The binder covered a mixed surface on its target, a helix-turn-helix transcriptional regulator from Alphaproteobacteria. Much of that surface lay along a helix near the target's N-terminus, where nonpolar side chains were interspersed with charged and polar ones, and the rest consisted mainly of a neighbouring polar patch. No assay was involved: every structure and binding outcome described here was a computed prediction.

Target sequence: MNPLDTRLVGQRLVALRDYHNLKQGEFADSVGIDRSSYSKIENGTKPLKAEMAYEIAEKWGVSMDFLYRGRLTELPKRLADMLMTNRTKGDL

Starting minibinder, 78 residues: MNKEEVRKFVKSQLEIAKELAAMGELGGMSPEQYLKKRIKDYAENVAEEDKSLSEEEKEKVEEEAYKLGLEILKELLQ

In the starting complex, the binder's first helix set Ile16 and Glu19 against target Arg7, and Leu20 against target Gln11. The following loop ran past target Leu8, Gln11 and Asp18. From the binder's second helix, Lys37, Arg38 and Asp41 formed salt bridges with target Asp18, Glu42 and Arg17, respectively. A script chose the edits, and each candidate was built from and compared with the incumbent, the best design up to that point.

The first candidate combined Met23 to Ala, Met29 to Ala, Arg38 to Gln and Asp41 to Ser, and was far inferior by the score. Met23 had grazed target Leu8, and Met29 had rested on target Asp18. The edits shortened both methionines and removed the charges that paired with target Glu42 and Arg17. The model could not place this binder reliably, and the loss could not be assigned to any single edit.

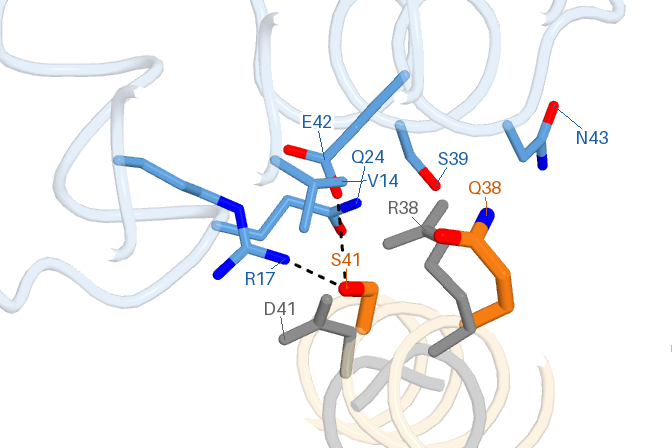
Binder edits Arg38 to Gln and Asp41 to Ser near target Arg17, Glu42 and Asn43, with old side chains in gray, new ones in orange and target residues in blue. Each close-up shows one of several predicted models, with close polar atoms joined by dashes; the discussion ignores those that don't recur across predictions.

Glu25 to Leu, in the binder's loop, was predicted to be damaging. The glutamate had lain against target Leu8, which might have seemed a natural partner for another leucine, yet no dependable complex emerged. The position may have needed a charged or polar tip, although that contact alone did not explain the result.

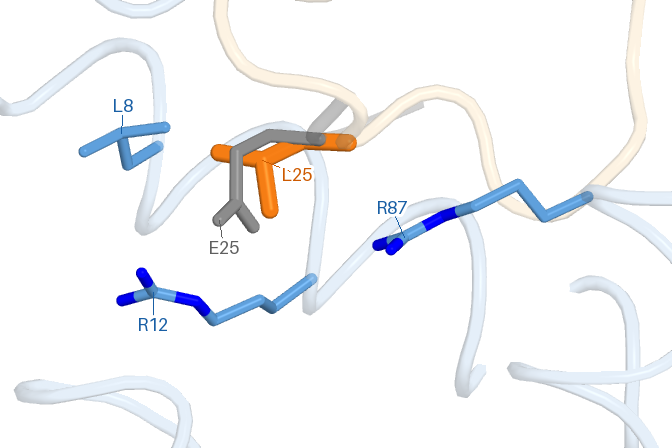
Binder Glu25 to Leu, overlaid on the incumbent's pose, with target Leu8, Arg12 and Arg87.

In the first helix, Ile16 to Gln was predicted to be tolerated, with no clear gain. Glutamine preserved the packing against target Arg7 and added a hydrogen bond to the backbone of target Asn43. A strictly hydrophobic residue was apparently unnecessary here, but the incumbent kept its isoleucine.

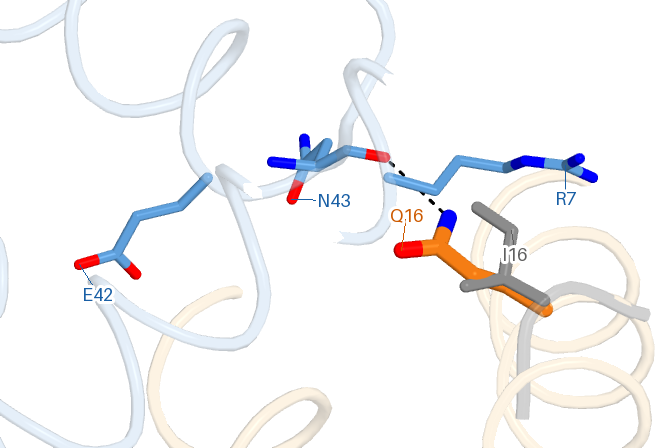
Binder Ile16 to Gln beside target Arg7, Glu42 and Asn43.

A candidate carrying Met23 to Glu, Leu26 to Glu, Tyr34 to Trp and Arg38 to Glu was far less likely to bind, by the model. Met23 and Tyr34 had only brushed target Leu8 and Gln11, respectively, while the Leu26 backbone had hydrogen-bonded to that glutamine. The new binder's placement was uncertain. Reversing the charge at position 38 plausibly turned attraction to target Glu42 into repulsion, though the other edits could also have contributed.

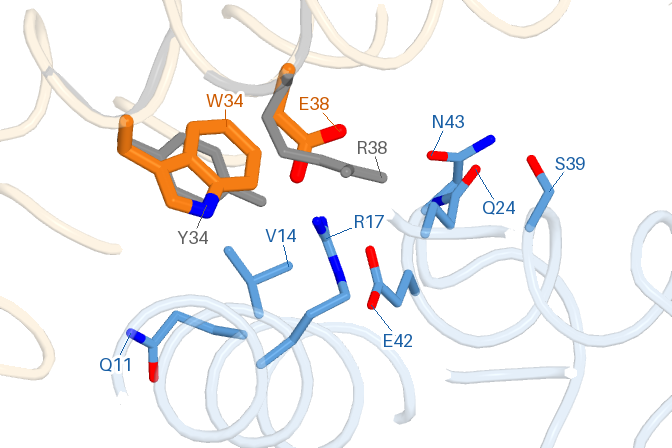
Binder Arg38 to Glu and Tyr34 to Trp, overlaid on the incumbent's pose, with target Gln11, Val14, Glu42 and Asn43.

Made alone, Arg38 to Tyr in the second helix was predicted to be severely damaging. Despite lying near the like charge of target Arg17, the arginine had leaned on target Val14, paired with target Glu42 and hydrogen-bonded to target Asn43. With tyrosine, the model found no convincing arrangement. A rigid, neutral ring probably could not replace a flexible chain ending in a positive, hydrogen-bonding group.

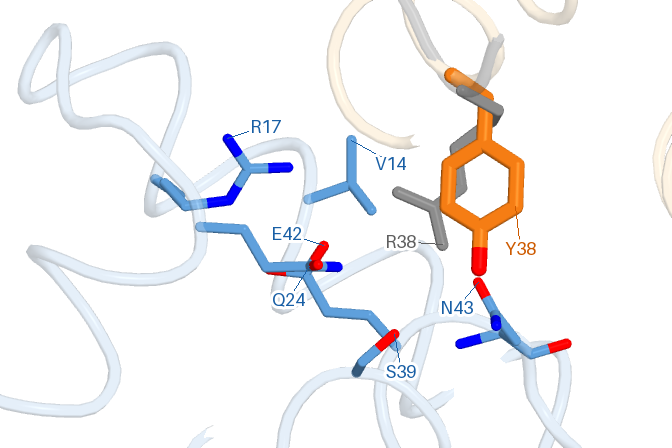
Binder Arg38 to Tyr, overlaid on the incumbent's pose, with target Val14, Arg17, Glu42 and Asn43.

The loop edit Gly24 to His was about level with the incumbent by the score and was not retained. Glycine had made no consistent contact, and histidine only skimmed target Asn86 and Arg87. This position seemed to have room for a side chain but little to offer the imidazole.

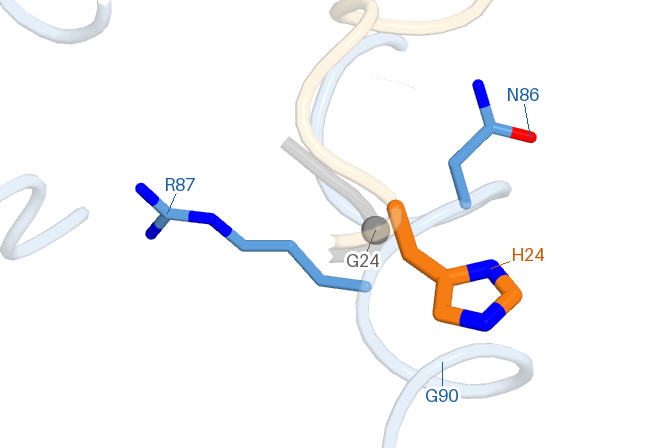
Binder Gly24 to His near target Asn86, Arg87 and Gly90.

Ala21 to Gly, late in the first helix, was predicted to be strongly advantageous, and this candidate became the incumbent. Neither residue touched the target steadily in this comparison, so the contacts did not explain the gain. Glycine usually destabilizes a helix, but losing the methyl group may have let the helix end or its surroundings settle differently.

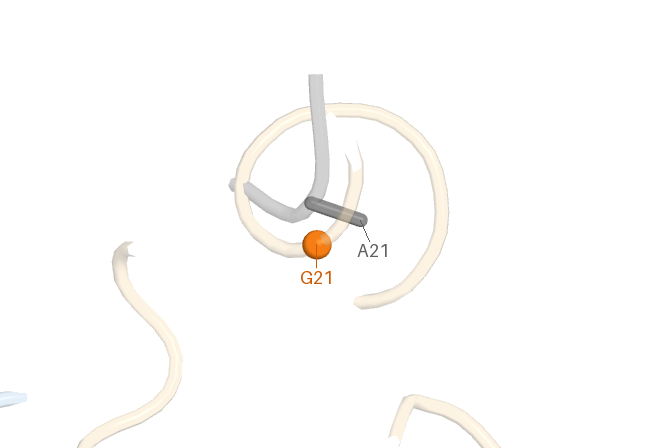
Binder Ala21 to Gly, with no target residue close enough to be drawn.

At the adjacent position, Leu20 to Gln gave a candidate far inferior by the score. In the Gly21 incumbent, leucine had nestled against target Leu8 and Gln11, whereas glutamine made only glancing contact with target Arg7 and Leu8. The polar amide appeared to be a poor substitute where hydrocarbon met hydrocarbon.

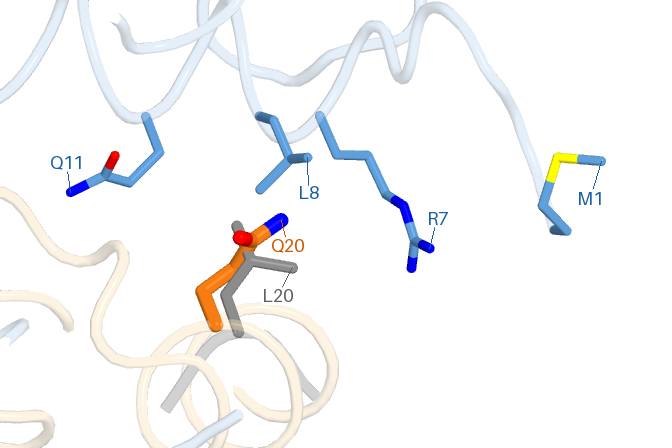
Binder Leu20 to Gln beside target Arg7, Leu8 and Gln11.

With Glu19 to Leu, in the same helix, the binder was much less likely to bind, by the model. Glutamate had formed a salt bridge with target Arg7, which leucine could not supply, and the candidate had no well-defined position on the target. Charge pairing with that arginine probably helped to locate the first helix.

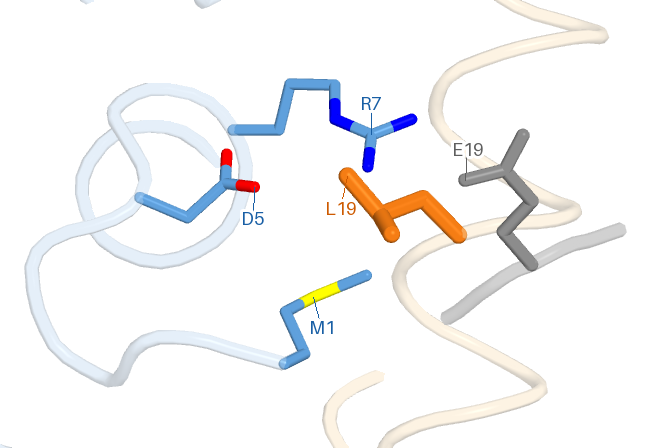
Binder Glu19 to Leu, overlaid on the incumbent's pose, with target Met1, Asp5 and Arg7.

Together, Ile16 to Ala, Glu19 to Asp, Leu26 to Met and Lys37 to His were predicted to be highly damaging. Ile16 and Glu19 had engaged target Arg7, Leu26 had lightly touched target Gln11, and Lys37 had met target Val14 and Asp18. No trustworthy complex remained to inspect. Shorter reach toward the arginine and the largely neutral histidine were both plausible causes, but their effects could not be separated.

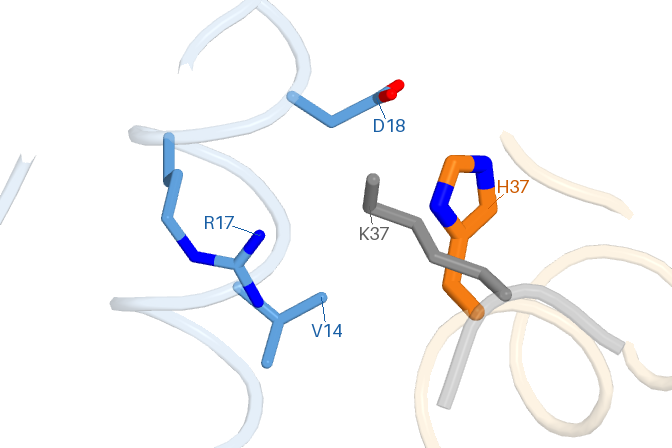
Binder Lys37 to His near target Val14, Arg17 and Asp18.

On its own, the loop edit Leu26 to Glu was far inferior by the score. Leucine's marginal contact with target Gln11 hardly accounted for so large an effect, and the model could not settle where the candidate sat. The leucine may have supported the shape of the loop in a way that a charged residue could not.

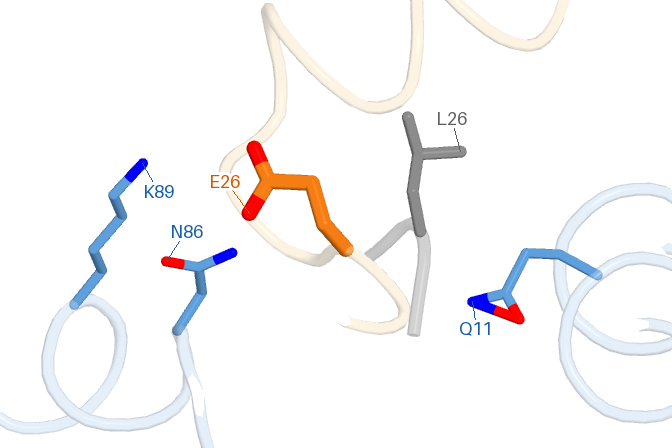
Binder Leu26 to Glu, overlaid on the incumbent's pose, with target Gln11, Asn86 and Lys89.

Lys37 to Asn, in the second helix, made binding much less likely, by the model. Lysine had packed against target Val14 and Asp18 and paired with the latter's charge, while the short, neutral asparagine held no lasting contact. Binder Met29 also lost target Asp18, and binder Arg38 lost target Val14. A new hydrogen bond from binder Gln13 to the backbone of target Asn43 evidently did not compensate.

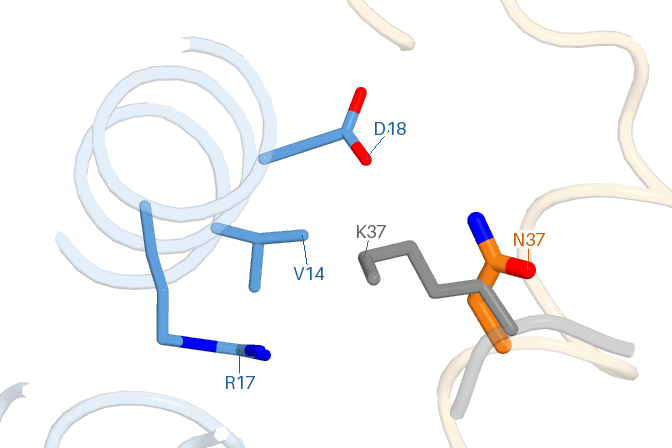
Binder Lys37 to Asn with target Val14, Arg17 and Asp18.

Gly27 to Val, in the loop, was superior by the score and was carried forward alongside Gly21. Glycine had merely brushed target Gln11, Ala15, Met82 and Leu83. Valine packed against target Arg12, Leu83 and Arg87, and its backbone hydrogen-bonded to target Gln11. Its neighbours gained as well: Leu26 settled on target Gln11, Gly28 formed a backbone-to-backbone hydrogen bond with target Leu83, and Met29 reached target Val14, although Lys37 lost touch with that residue. The branched side chain probably seated the loop against the target leucine and the aliphatic stems of the arginines.

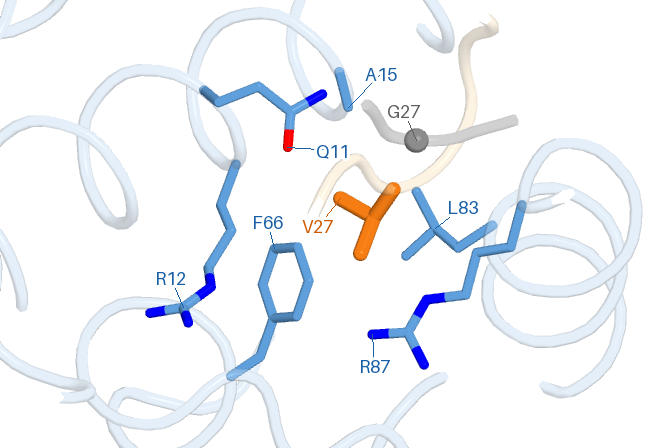
Binder Gly27 to Val among target Gln11, Arg12, Leu83 and Arg87.

Ser12 to Glu and Leu14 to Ile in the first helix, with Glu32 to Met and Lys36 to Glu in the second, were predicted to be advantageous, and all four entered the incumbent. The edited residues did little directly. Glu12 grazed target Asn43, Met32 grazed target Leu92, Ile14 touched that leucine less than its predecessor had, and position 36 stayed off the interface. Elsewhere, binder Gln13 gained a hydrogen bond to target Asn43, Glu15 a salt bridge with target Arg7, and Glu19 packing against target Leu4, while Tyr34 lost target Val14. A small adjustment of the first helix might have been responsible, but no individual edit could be credited.

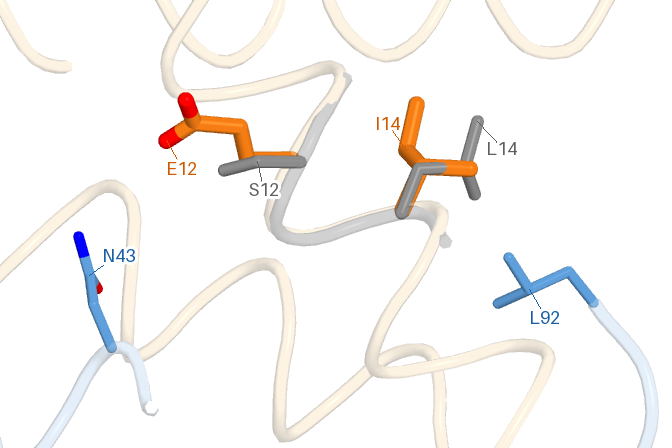
Binder Leu14 to Ile and Ser12 to Glu, with target Asn43 and Leu92.

The combination of Ile16 to Asp, Val27 to Asp, Arg38 to Asn and Glu48 to Trp was predicted to be severely damaging. It put carboxylates where Ile16 had met target Arg7 and Val27 had met target Leu83, and it removed the salt bridge partner of target Glu42. Glu48 had scarcely reached target Lys23. The resulting complex was too uncertain to interpret, though the nearby target arginines were evidently not enough to make this more acidic binder favorable.

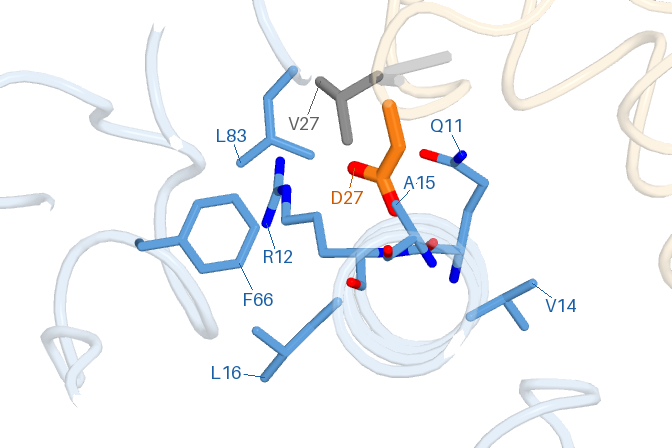
Binder Val27 to Asp, overlaid on the incumbent's pose, with target Gln11, Arg12 and Leu83.

A candidate with Gly28 to Tyr in the loop was far less likely to bind, by the model. Tyrosine lay against target Leu83, but glycine's backbone hydrogen bond to that residue disappeared. Binder Val27 lost target Arg12, and binder Glu15 lost its salt bridge with target Arg7. The close approach of the backbones probably depended on glycine's small size or conformational freedom.

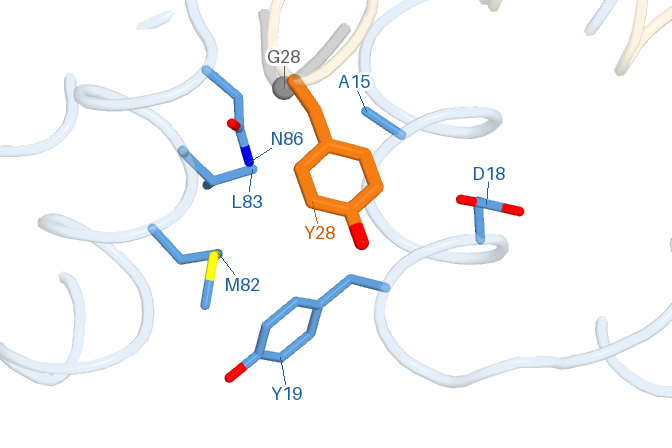
Binder Gly28 to Tyr near target Met82, Leu83 and Asn86.

Lys37 to Arg was predicted to be tolerated, leaving the incumbent in place. Arginine maintained the packing and salt bridge with target Asp18, remained near target Arg17, and added a hydrogen bond to the backbone of target Leu22. Meanwhile, binder Glu15 lost target Arg7 and binder Met29 lost target Ala15. Set beside the asparagine result, this suggested that position 37 needed length and positive charge, which either basic residue could provide.

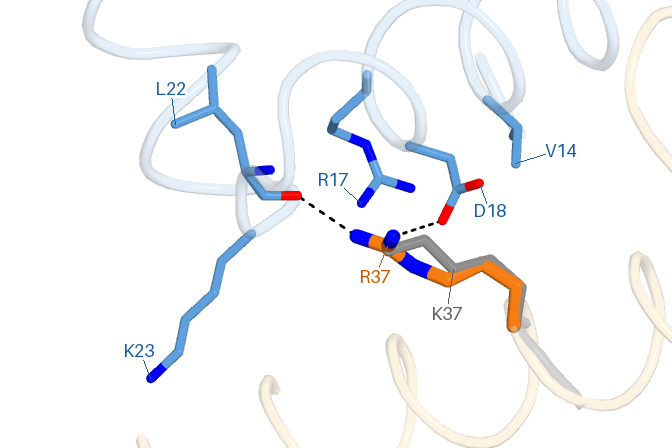
Binder Lys37 to Arg beside target Arg17, Asp18 and Leu22.

Farther along the second helix, Glu44 to Asp was roughly equivalent by the score and was not adopted. Both acids rested against target Lys23, and binder Tyr34 regained contact with target Val14. Shortening the side chain by one methylene seemed to matter little at this edge of the interface.

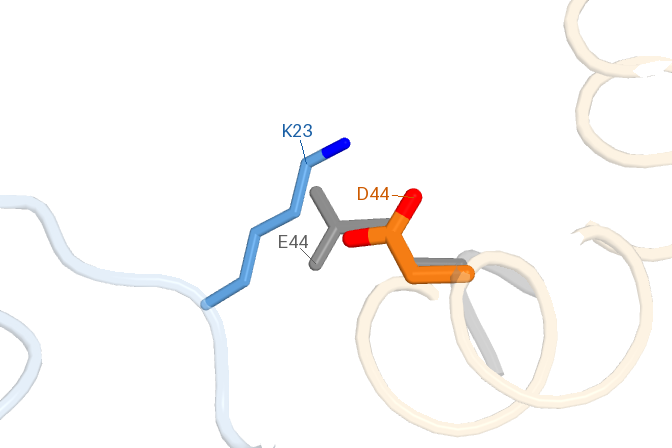
Binder Glu44 to Asp beside target Lys23.

In the loop, Met29 to Gly was predicted to be highly damaging. Methionine had stretched across target Val14, Ala15 and Asp18, whereas glycine offered a backbone hydrogen bond to target Thr88. Binder Val27 exchanged target Arg12 for Ala15, Leu26 lost target Gln11, and Glu15 lost target Arg7. Removing the long side chain apparently uncovered a nonpolar patch and shifted the loop.

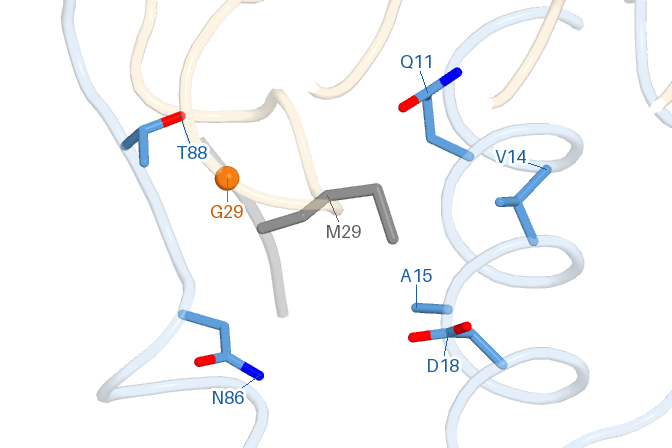
Binder Met29 to Gly with target Val14, Ala15, Asp18 and Thr88.

The best design overall carried Ser12 to Glu, Leu14 to Ile, Ala21 to Gly, Gly27 to Val, Glu32 to Met and Lys36 to Glu. It was far superior to the starting design by the score, and its interface was modelled with confidence. In that complex the target's C-terminal tail also lay against the binder: target Gly90 shared a backbone hydrogen bond with binder Gly21, and target Leu92 met binder Lys18, Pro31 and Leu35.

Final sequence: MNKEEVRKFVKEQIEIAKELGAMGELVGMSPMQYLEKRIKDYAENVAEEDKSLSEEEKEKVEEEAYKLGLEILKELLQ

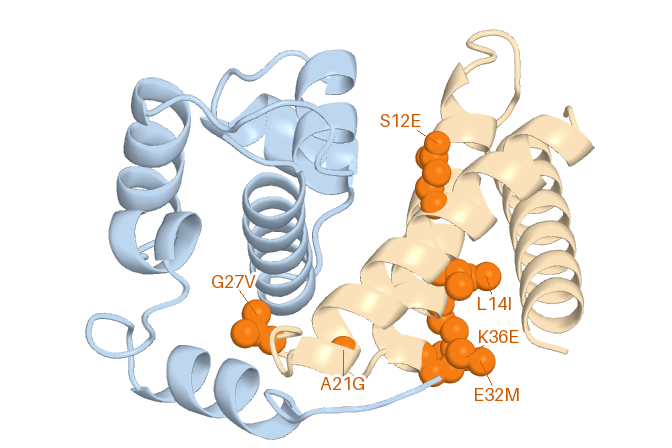
The whole final complex, with the target in pale blue, the binder in pale orange and side chains that differ from the start as orange spheres.

Taken together, the predictions favored a binder whose helices matched the target's charges and whose loop fitted closely against it. On the first helix, they favored glutamate at position 19 for target Arg7, leucine at 20 for target Leu8 and Gln11, and glycine at 21, while position 16 accepted isoleucine or glutamine. In the loop, they favored leucine at 26, valine at 27 against target Leu83 and the neighbouring arginines, glycine at 28 for backbone pairing, and a long nonpolar side chain at 29 over target Val14 and Ala15. On the second helix, they favored lysine or arginine at 37 for target Asp18 and arginine at 38 for target Glu42 and Asn43, with either acid serving at 44. Binder Asp41 paired with target Arg17 but was never edited alone. The predictions weighed against neutralizing positions 19, 25, 37 or 38, replacing the leucines at 20 or 26 with polar residues, adding bulk at 28, and stripping the side chain from 29.